# Design review: a minibinder for bacterial cobalamin adenosyltransferase

Target, bacterial cobalamin adenosyltransferase: MLYQKYALTQSLALKILEAVTNKAKEFGIKINAAIVDEGANLKAFIRMDEAALLSSDIAQNKAYTAAAFGKPTHEWYPMIKDEPALLTGIVHTDKLVVFGGGIPLIYNSIIVGGIGVSGGSAIEDVQCAEAGAKVFEQYAYLNL

Starting binder: HTQAEFEDALLRVLAVMAEEPIRHAVENGIDLEQVRDNYVGLPQRVFGRNFSDDFFARLRALYDATAERVAREYEAEHH

Structure prediction before any mutation:
């Protein structure tokens, strides 16, 4: 049995990253941003000049986590706050990041990819990722 | 906390996370096999080495039960 998948194009990935970095400039912050494809493989990445190198892996892990579970990384805490086994166990799960800045790219319940942003506050990282997600939605739902 | 306790709790959360995507897919005629690949297969490929051997089999069973229930609920509401 075969089924189809949506493949995120290079062109759209770059437009998403442009929106993300433009939002970061509005905040006056320097970030790393990652886009992963429908298999959670790295599709595109940008480190803004002067952005912290340590945020590079964090941005990628936020993108992986968001794509793999289909949930913004900041939406995990309300679901797990009363589960001590999860709160402690997640810290030890490689690549799994449950703080803000990761947003899945979804079209009609189908995972197309994920965005990850790291380098500002959690709120700033979320808002940068949201700016990118808005670009994805415009293109996905305009039949482009 | 033990790995088993961690995994039991995580399965509960992941089952909740899958509810809305499944419901949306049923309501809109989207291929549930593709949705299952997204909510079971993809996490297995990304995180499979982090979990016990039966974790994703258990997750798949939870997904399939949820999809069956939601599909039956939808049919009852529209027949």
């Amino acid at each position: 049995m075969l089924y189809q998948k949506y493949a995120l194009t290079q062109s759209l990935a770059l437009k998403i990253l442009e929106a993300v970095t433009n939002k970061a400039k509005e905040f006056g912050i320097k970030i790393n941003a990652a886009i992963v494809d429908e298999g959670a493989n790295l599709k595109a990445f940008i480190r803004m000049d002067e952005a912290a190198l340590l945020s590079s892996d964090i941005a990628q892990n936020k993108a992986y986590t968001a794509a793999a579970f289909g949930k913004p990384t900041h939406e995990w805490y309300p679901m797990i706050k009363d589960e001590p086994a999860l709160l402690t166990g997640i810290v030890h799960t490689d690549k799994l990041v449950v703080f803000g800045g990761g947003i899945p790219l979804i079209y009609n319940s189908i995972i197309v990819g994920g965005i990850g942003v790291s380098g500002g506050s959690a709120i700033e990282d979320v808002q940068c990722a949201e700016a990118g997600a808005k670009v994805f939605e415009q293109y996905a739902y305009l039949n482009l | 906390h033990t790995q088993a306790e961690f995994e039991d709790a995580l399965l509960r959360v992941l089952a909740v996370m899958a509810e809305e995507p499944i419901r949306h897919a049923v309501e809109n005629g989207i291929d549930l096999e593709q949705v299952r690949d997204n909510y079971v297969g993809l996490p297995q490929r990304v995180f499979g080495r982090n979990f016990s051997d039966d974790f994703f089999a258990r997750l798949r069973a939870l997904y399939d039960a949820t999809a069956e229930r939601v599909a039956r609920e939808y049919e009852a509401e529209h027949h």

All structures and binding changes described here were predicted by computer, and none was measured in a laboratory.

## Helix 1 and the loop after helix 2

The first variant made F6→M + M17→W in the binder's helix 1, where F6 had rested on target L86, G89 and I90, and M17 on target K71, W76 and M79. Predicted affinity was higher, and this became the baseline. M6 traded I90 for target A85, while W17 kept its partners and added target E75. The broad indole may have covered that patch better, though neither substitution was tested alone.

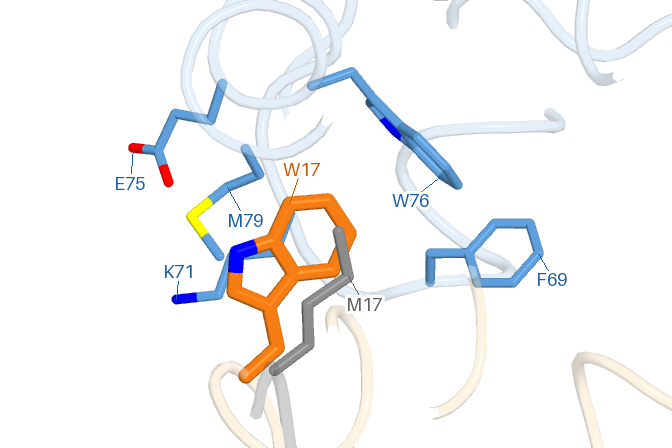
M17→W beside target F69, K71, E75, W76 and M79, with the old side chain gray, the new one orange and target residues blue. Only one of the repeated predictions is pictured each time, with dashes for its possible hydrogen bonds; some don't hold up in repeat predictions, and the text doesn't count them.

V35→E + F51→Y changed a helix 2 valine that grazed target S109 and I110, and a loop phenylalanine lying against target I90 and T93. The pair came out far behind in the prediction. E35 touched S109, and Y51 hydrogen-bonded to T93 but left I90. Binder P21 also lost its backbone bond to S109, suggesting that the glutamate disturbed its surroundings.

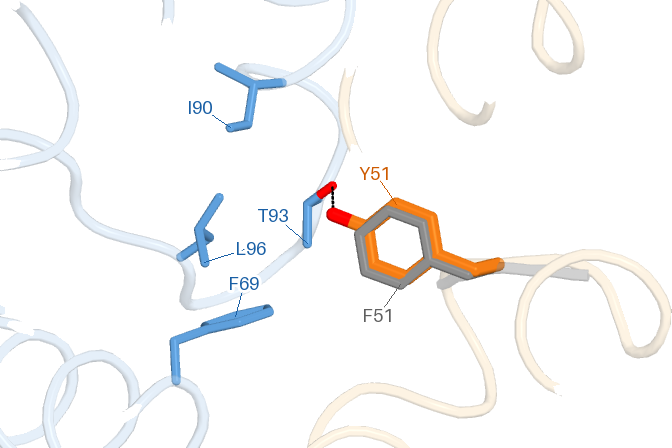
F51→Y near target F69, I90, T93 and L96.

In L10→Y + P21→D, the leucine had contacted target W76 and L86, and the proline's backbone had bonded to target S109. Predicted affinity was much lower. Y10 reached further to bond with target T93, and D21 formed a salt bridge with target K71. However, binder positions 21 and 24 both lost their bonds to S109, which may have outweighed those gains.

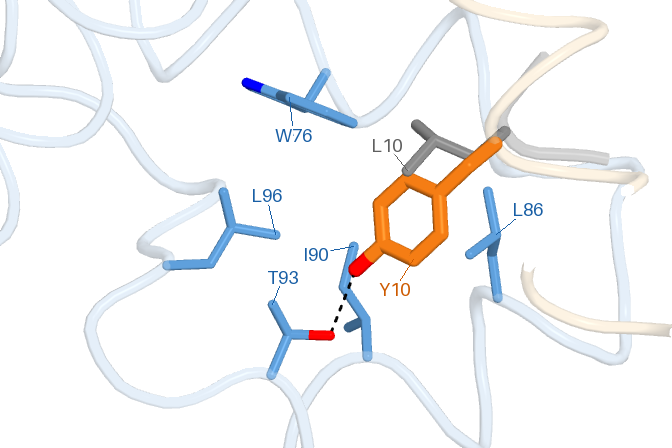
L10→Y among target W76, L86, I90, T93 and L96.

R12→K + F51→V replaced helix 1's salt-bridge partner for target E83 and the ring against target I90 and T93. This variant fell far behind in the prediction. Neither new residue held a lasting target contact, plausibly because both had less reach.

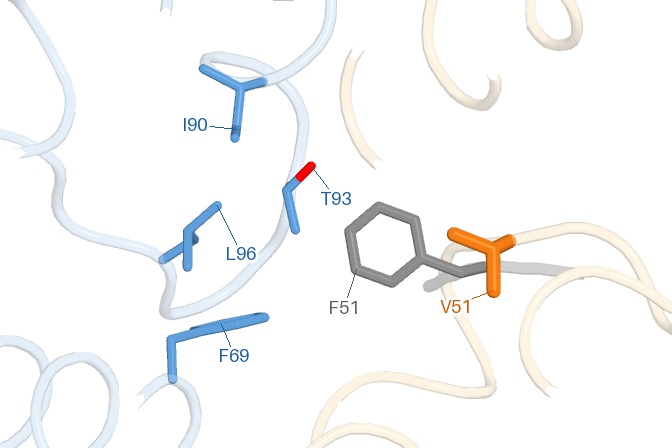
F51→V with target F69, I90, T93 and L96.

Next came L14→Y + W17→E + N38→I. L14 had touched target F69, W17 had covered the patch around target W76, and helix 2's N38 had bonded to the backbone of target I111. Predicted affinity was far lower, and the binder could not be placed reliably. Losing an aromatic surface and a hydrogen-bonding amide could both have contributed.

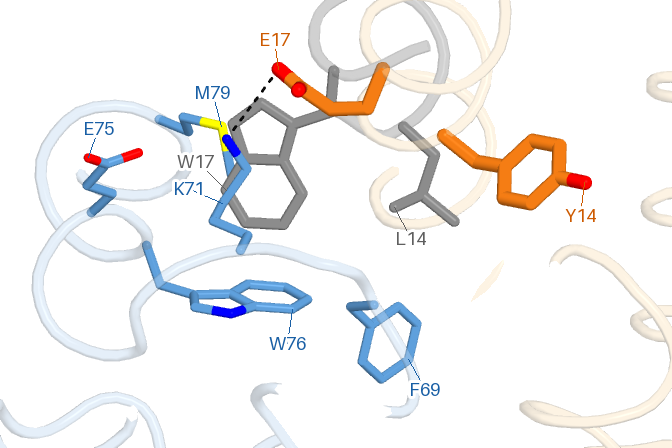
W17→E and L14→Y with target F69, K71, E75, W76 and M79.

## Helix 2 and the edges of the interface

Q34→R + P43→M altered two helix 2 residues: Q34 had bonded to the backbone of target Q4 and touched target I110, while P43 had only brushed target A68 and F69. The variant came out ahead in the prediction and became the baseline. R34 preserved the glutamine's contacts, M43 settled against F69, and binder R45 gained a bond to the backbone of target G39. Replacing proline may have improved both helix geometry and packing, although its share was not isolated.

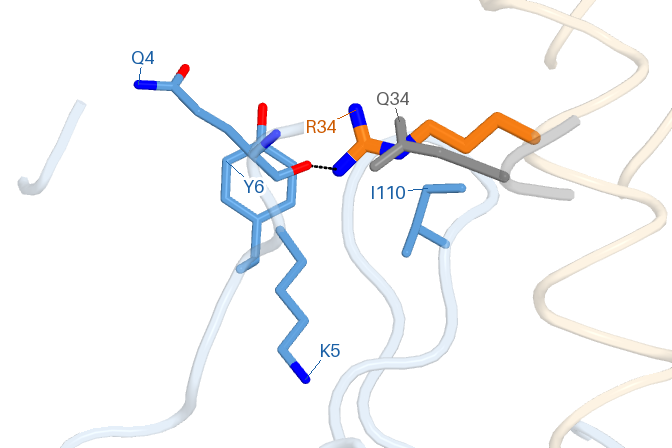
Q34→R beside target Q4, K5, Y6 and I110.

E5→P + V35→F involved two marginal contacts, E5 with target A85 and V35 with target S109 and I110. Predicted affinity was lower. F35 leaned on S109, but binder H1 lost target P84 and A85, perhaps because proline distorted the start of helix 1.

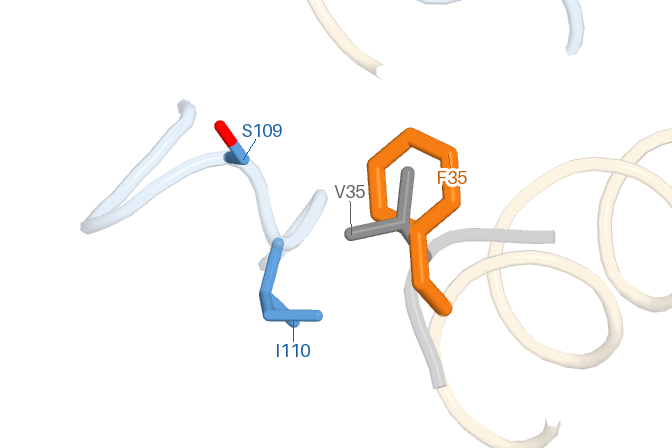
V35→F next to target S109 and I110.

R12→S + R34→Y exchanged the arginines that bonded to target E83 and Q4. Predicted affinity was essentially unchanged, so the baseline stayed. S12 made no stable contact, while Y34 lay against target K5 and I110 and bonded to the backbone of target Y6. Either the salt bridge was dispensable or the tyrosine compensated for it.

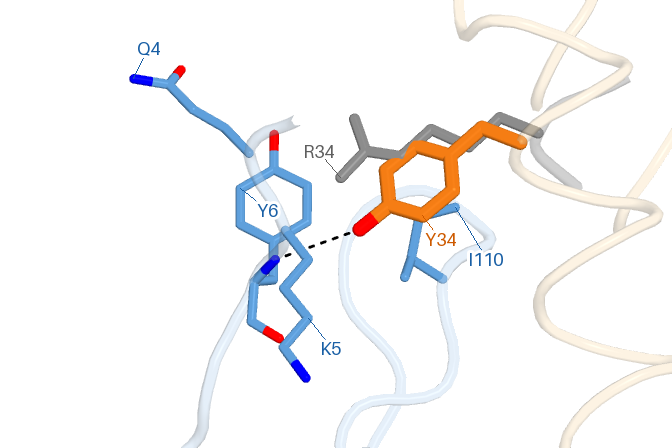
R34→Y beside target Q4, K5, Y6 and I110.

With R12→Y + F51→Y, tyrosines replaced the partner of target E83 and a ring that by now only skimmed target F69 and T93. The prediction put this variant far behind. No dependable binding arrangement emerged, so contacts could not explain the loss.

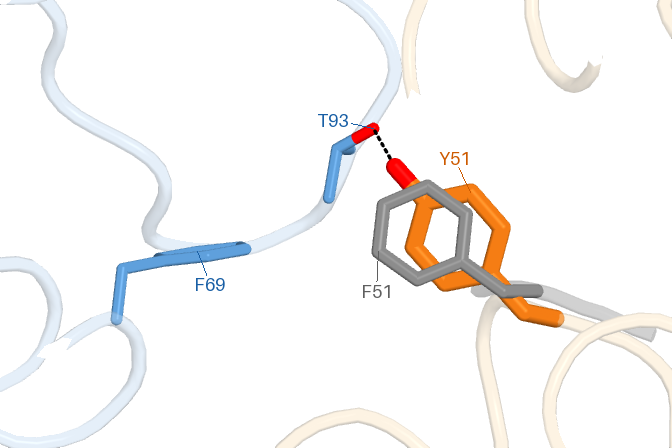
F51→Y near target F69 and T93.

H1→F + H24→F + F51→A changed that same ring and two histidines. H1 had touched target P84 and A85, and H24 had touched target N108 and bonded to S109. Predicted affinity was much lower, and the binder's placement was uncertain. Phenylalanine could not supply H24's hydrogen bond, one of several possible causes.

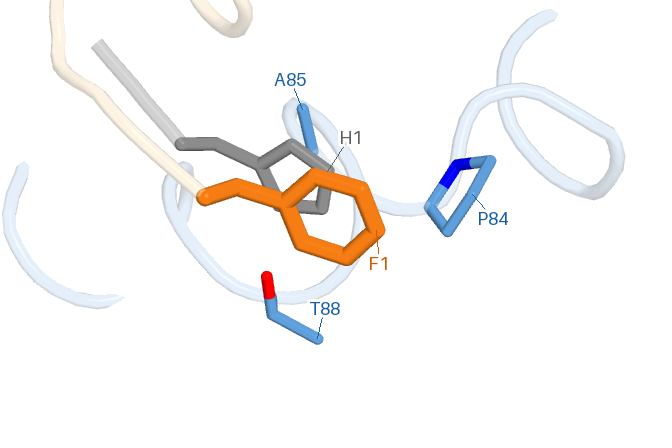
H1→F with target P84, A85 and T88.

## The central hydrophobic surface and its flanks

Before A9→S + F47→W, A9 had sat against target E83 and L86, and helix 2's F47 among target A68, F69, T93, K95 and L96. The variant came out behind in the prediction. S9 bonded to E83, and W47 left K95 but added target Y64, T65 and a bond to the D94 backbone. These richer contacts did not explain the decline.

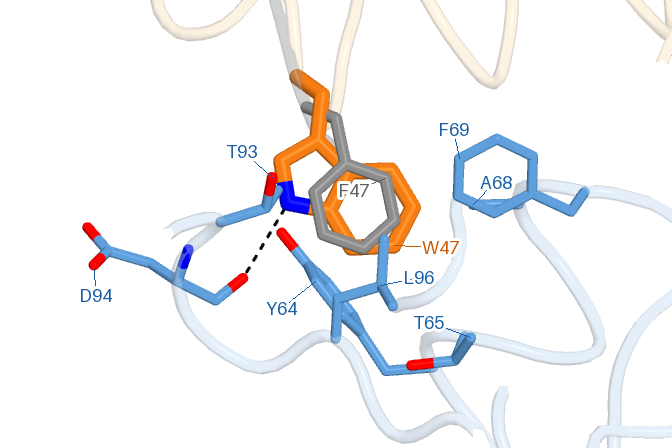
F47→W among target Y64, T65, A68, F69, T93, D94 and L96.

A9→P + I30→E replaced the same alanine beside target E83 and L86, along with a loop isoleucine touching target N108. Predicted affinity was far lower, with no trustworthy docking. Proline probably disrupted helix 1, and glutamate may have been a poor substitute for a nonpolar contact.

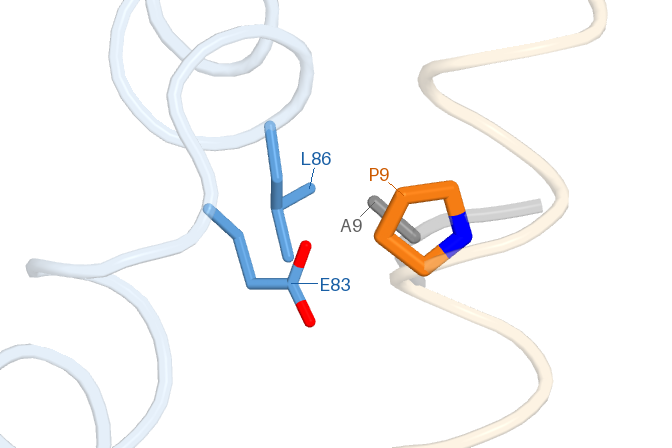
A9→P near target E83 and L86, with the variant superimposed on the baseline's pose.

W17→D + Y39→L removed two aromatics, the first spanning target F69, K71, E75, W76 and M79, the second touching target I111. It finished behind the baseline in the prediction. L39 retained I111, but D17 kept only M79 and K71, taking over binder E20's salt bridge to the latter. That charge pair apparently could not replace the indole's broad coverage.

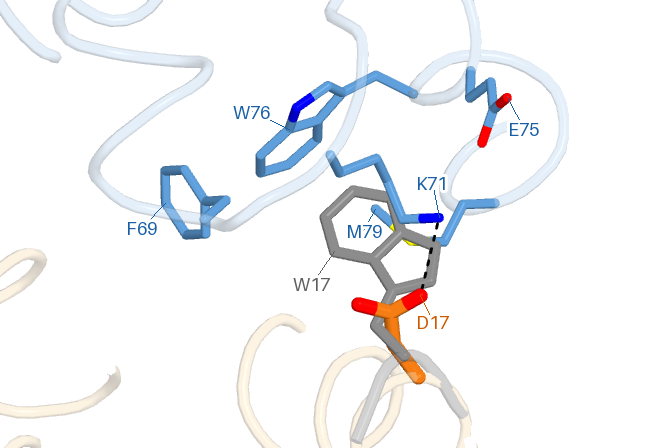
W17→D beside target F69, K71, E75, W76 and M79.

In R12→A + V46→L, the arginine had paired with target E83 and the helix 2 valine had touched target A68. Predicted affinity was lower. A12 lost contact, while L46 added target A40 and Y64. Binder L14 no longer packed against target F69, nor N38 against target I111, hinting that the bulkier leucine shifted the fit.

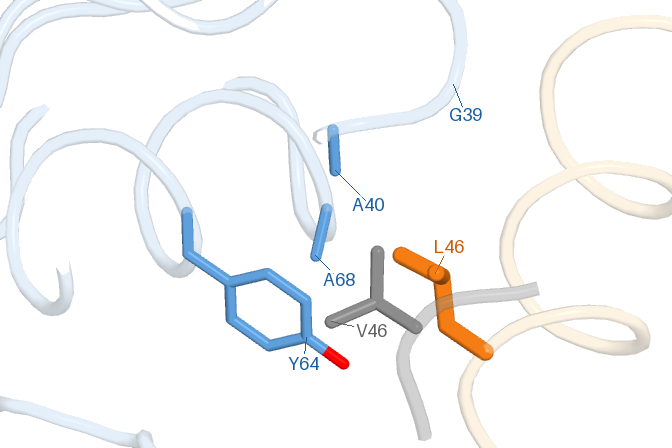
V46→L near target G39, A40, Y64 and A68.

## Contacts along both helices

Y39→R + L42→M + S52→T followed. In helix 2, Y39 had touched target I111 and L42 target G39 and I111, while the loop residue S52 had no regular partner. Predicted affinity was higher, and all three substitutions entered the baseline. R39 bonded to the backbone of target S109, M42 spread across target E38, A40, A67 and I111, and T52 remained unengaged. The two long, flexible side chains probably fitted this surface better, though their effects were not separated.

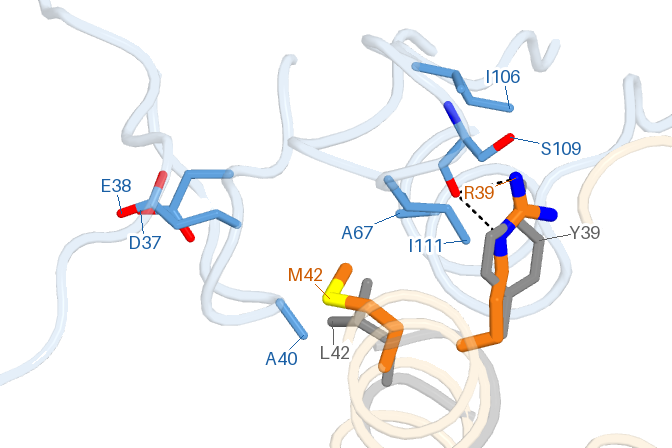
L42→M and Y39→R among target E38, A40, A67, S109 and I111.

N38→F + R45→H + V46→G changed residues bonded to the backbones of target I111 and E38, respectively, and a valine against target Y64 and A68. The result was far behind in the prediction. F38 touched target Y3 and I110 but lost the I111 bond, while H45 and G46 found bonds to target G39 and Y64. The missing amide and glycine's weak helix propensity were both plausible costs.

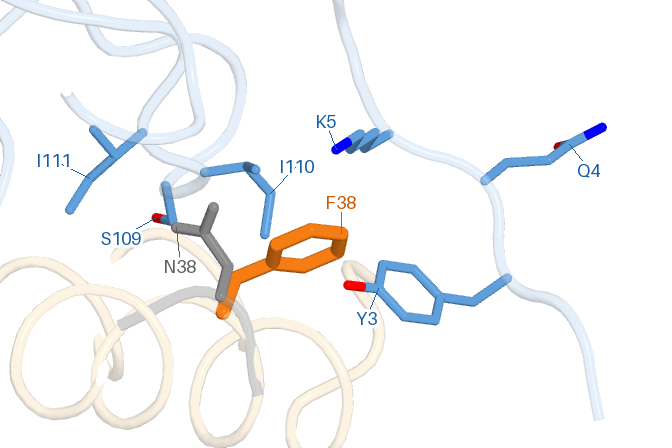
N38→F near target Y3, S109, I110 and I111.

For L10→K + R12→W + F51→Y, the former target partners were F69, W76 and L86 for L10, E83 for R12, and F69 for F51. Predicted affinity was lower. K10 turned toward target I90 and T93, W12 met target M79, and Y51 made only glancing contact. Putting a charge in leucine's hydrophobic site may have been costly.

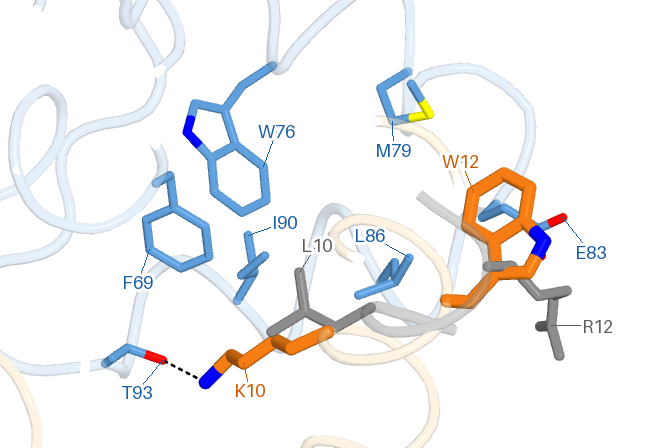
L10→K and R12→W with target F69, W76, M79, E83, L86, I90 and T93.

H1→I + L10→I replaced the histidine on target P84 and A85 and the leucine on target F69, W76 and L86. The variant came out about level in the prediction and was not kept. I1 took up L86, while I10 touched F69 and target I90, suggesting an even exchange of nonpolar contacts.

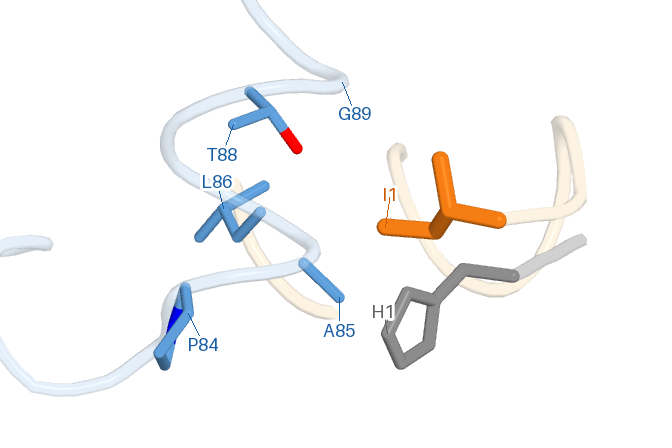
H1→I beside target P84, A85, L86, T88 and G89.

A9→K + N38→R + R45→D altered the alanine against target E83 and L86 and the side chains bonded to the backbones of target I111 and E38. Predicted affinity was far lower. K9 took the E83 salt bridge from binder R12, R38 bonded to target E38 instead, and D45 disengaged. The new pairings seemingly could not make up for those displaced.

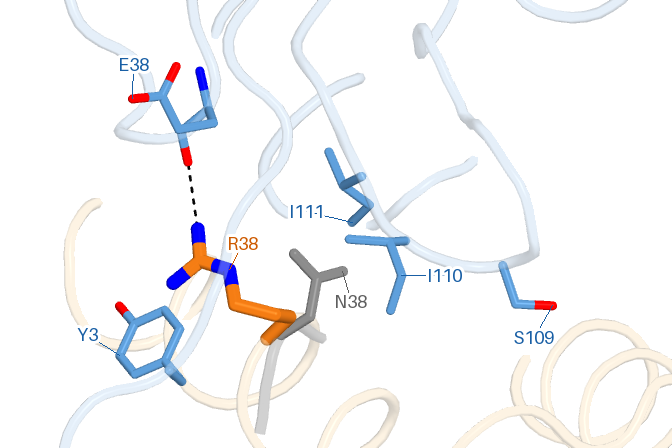
N38→R near target Y3, E38, S109, I110 and I111.

## The whole interface

The best design carried F6→M + M17→W + Q34→R + Y39→R + L42→M + P43→M + S52→T. Its interface was confidently modelled, and its predicted affinity was far higher than the starting binder's.

Final sequence: HTQAEMEDALLRVLAVWAEEPIRHAVENGIDLERVRDNRVGMMQRVFGRNFTDDFFARLRALYDATAERVAREYEAEHH

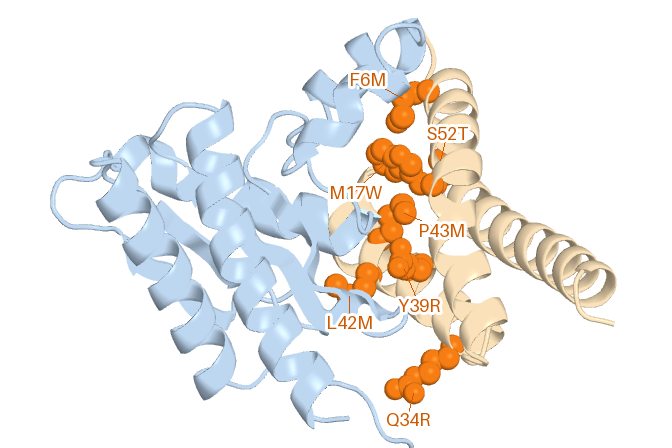
The final complex, with the target pale blue, the binder pale orange and the substituted side chains as orange spheres.

The predictions favored broad nonpolar coverage of target F69, W76, M79 and L86, with leucine or isoleucine at binder position 10 and tryptophan at 17. On helix 2, they favored methionines at 42 and 43, with V46 and F47 retained around target A68. They also favored polar side chains bonding to the target backbone: binder N38 to I111, R39 to S109 and R45 to E38, with binder P21 and H24 also holding target S109.

Variants fell behind in the prediction when they put an acid at binder position 17, introduced proline into helix 1, enlarged V35, V46 or F47, or replaced N38 or F51. Every variant combined substitutions, so these individual preferences remained inferences. Overall, the predictions favored adding contacts while preserving the existing hydrogen bonds to target S109 and I111.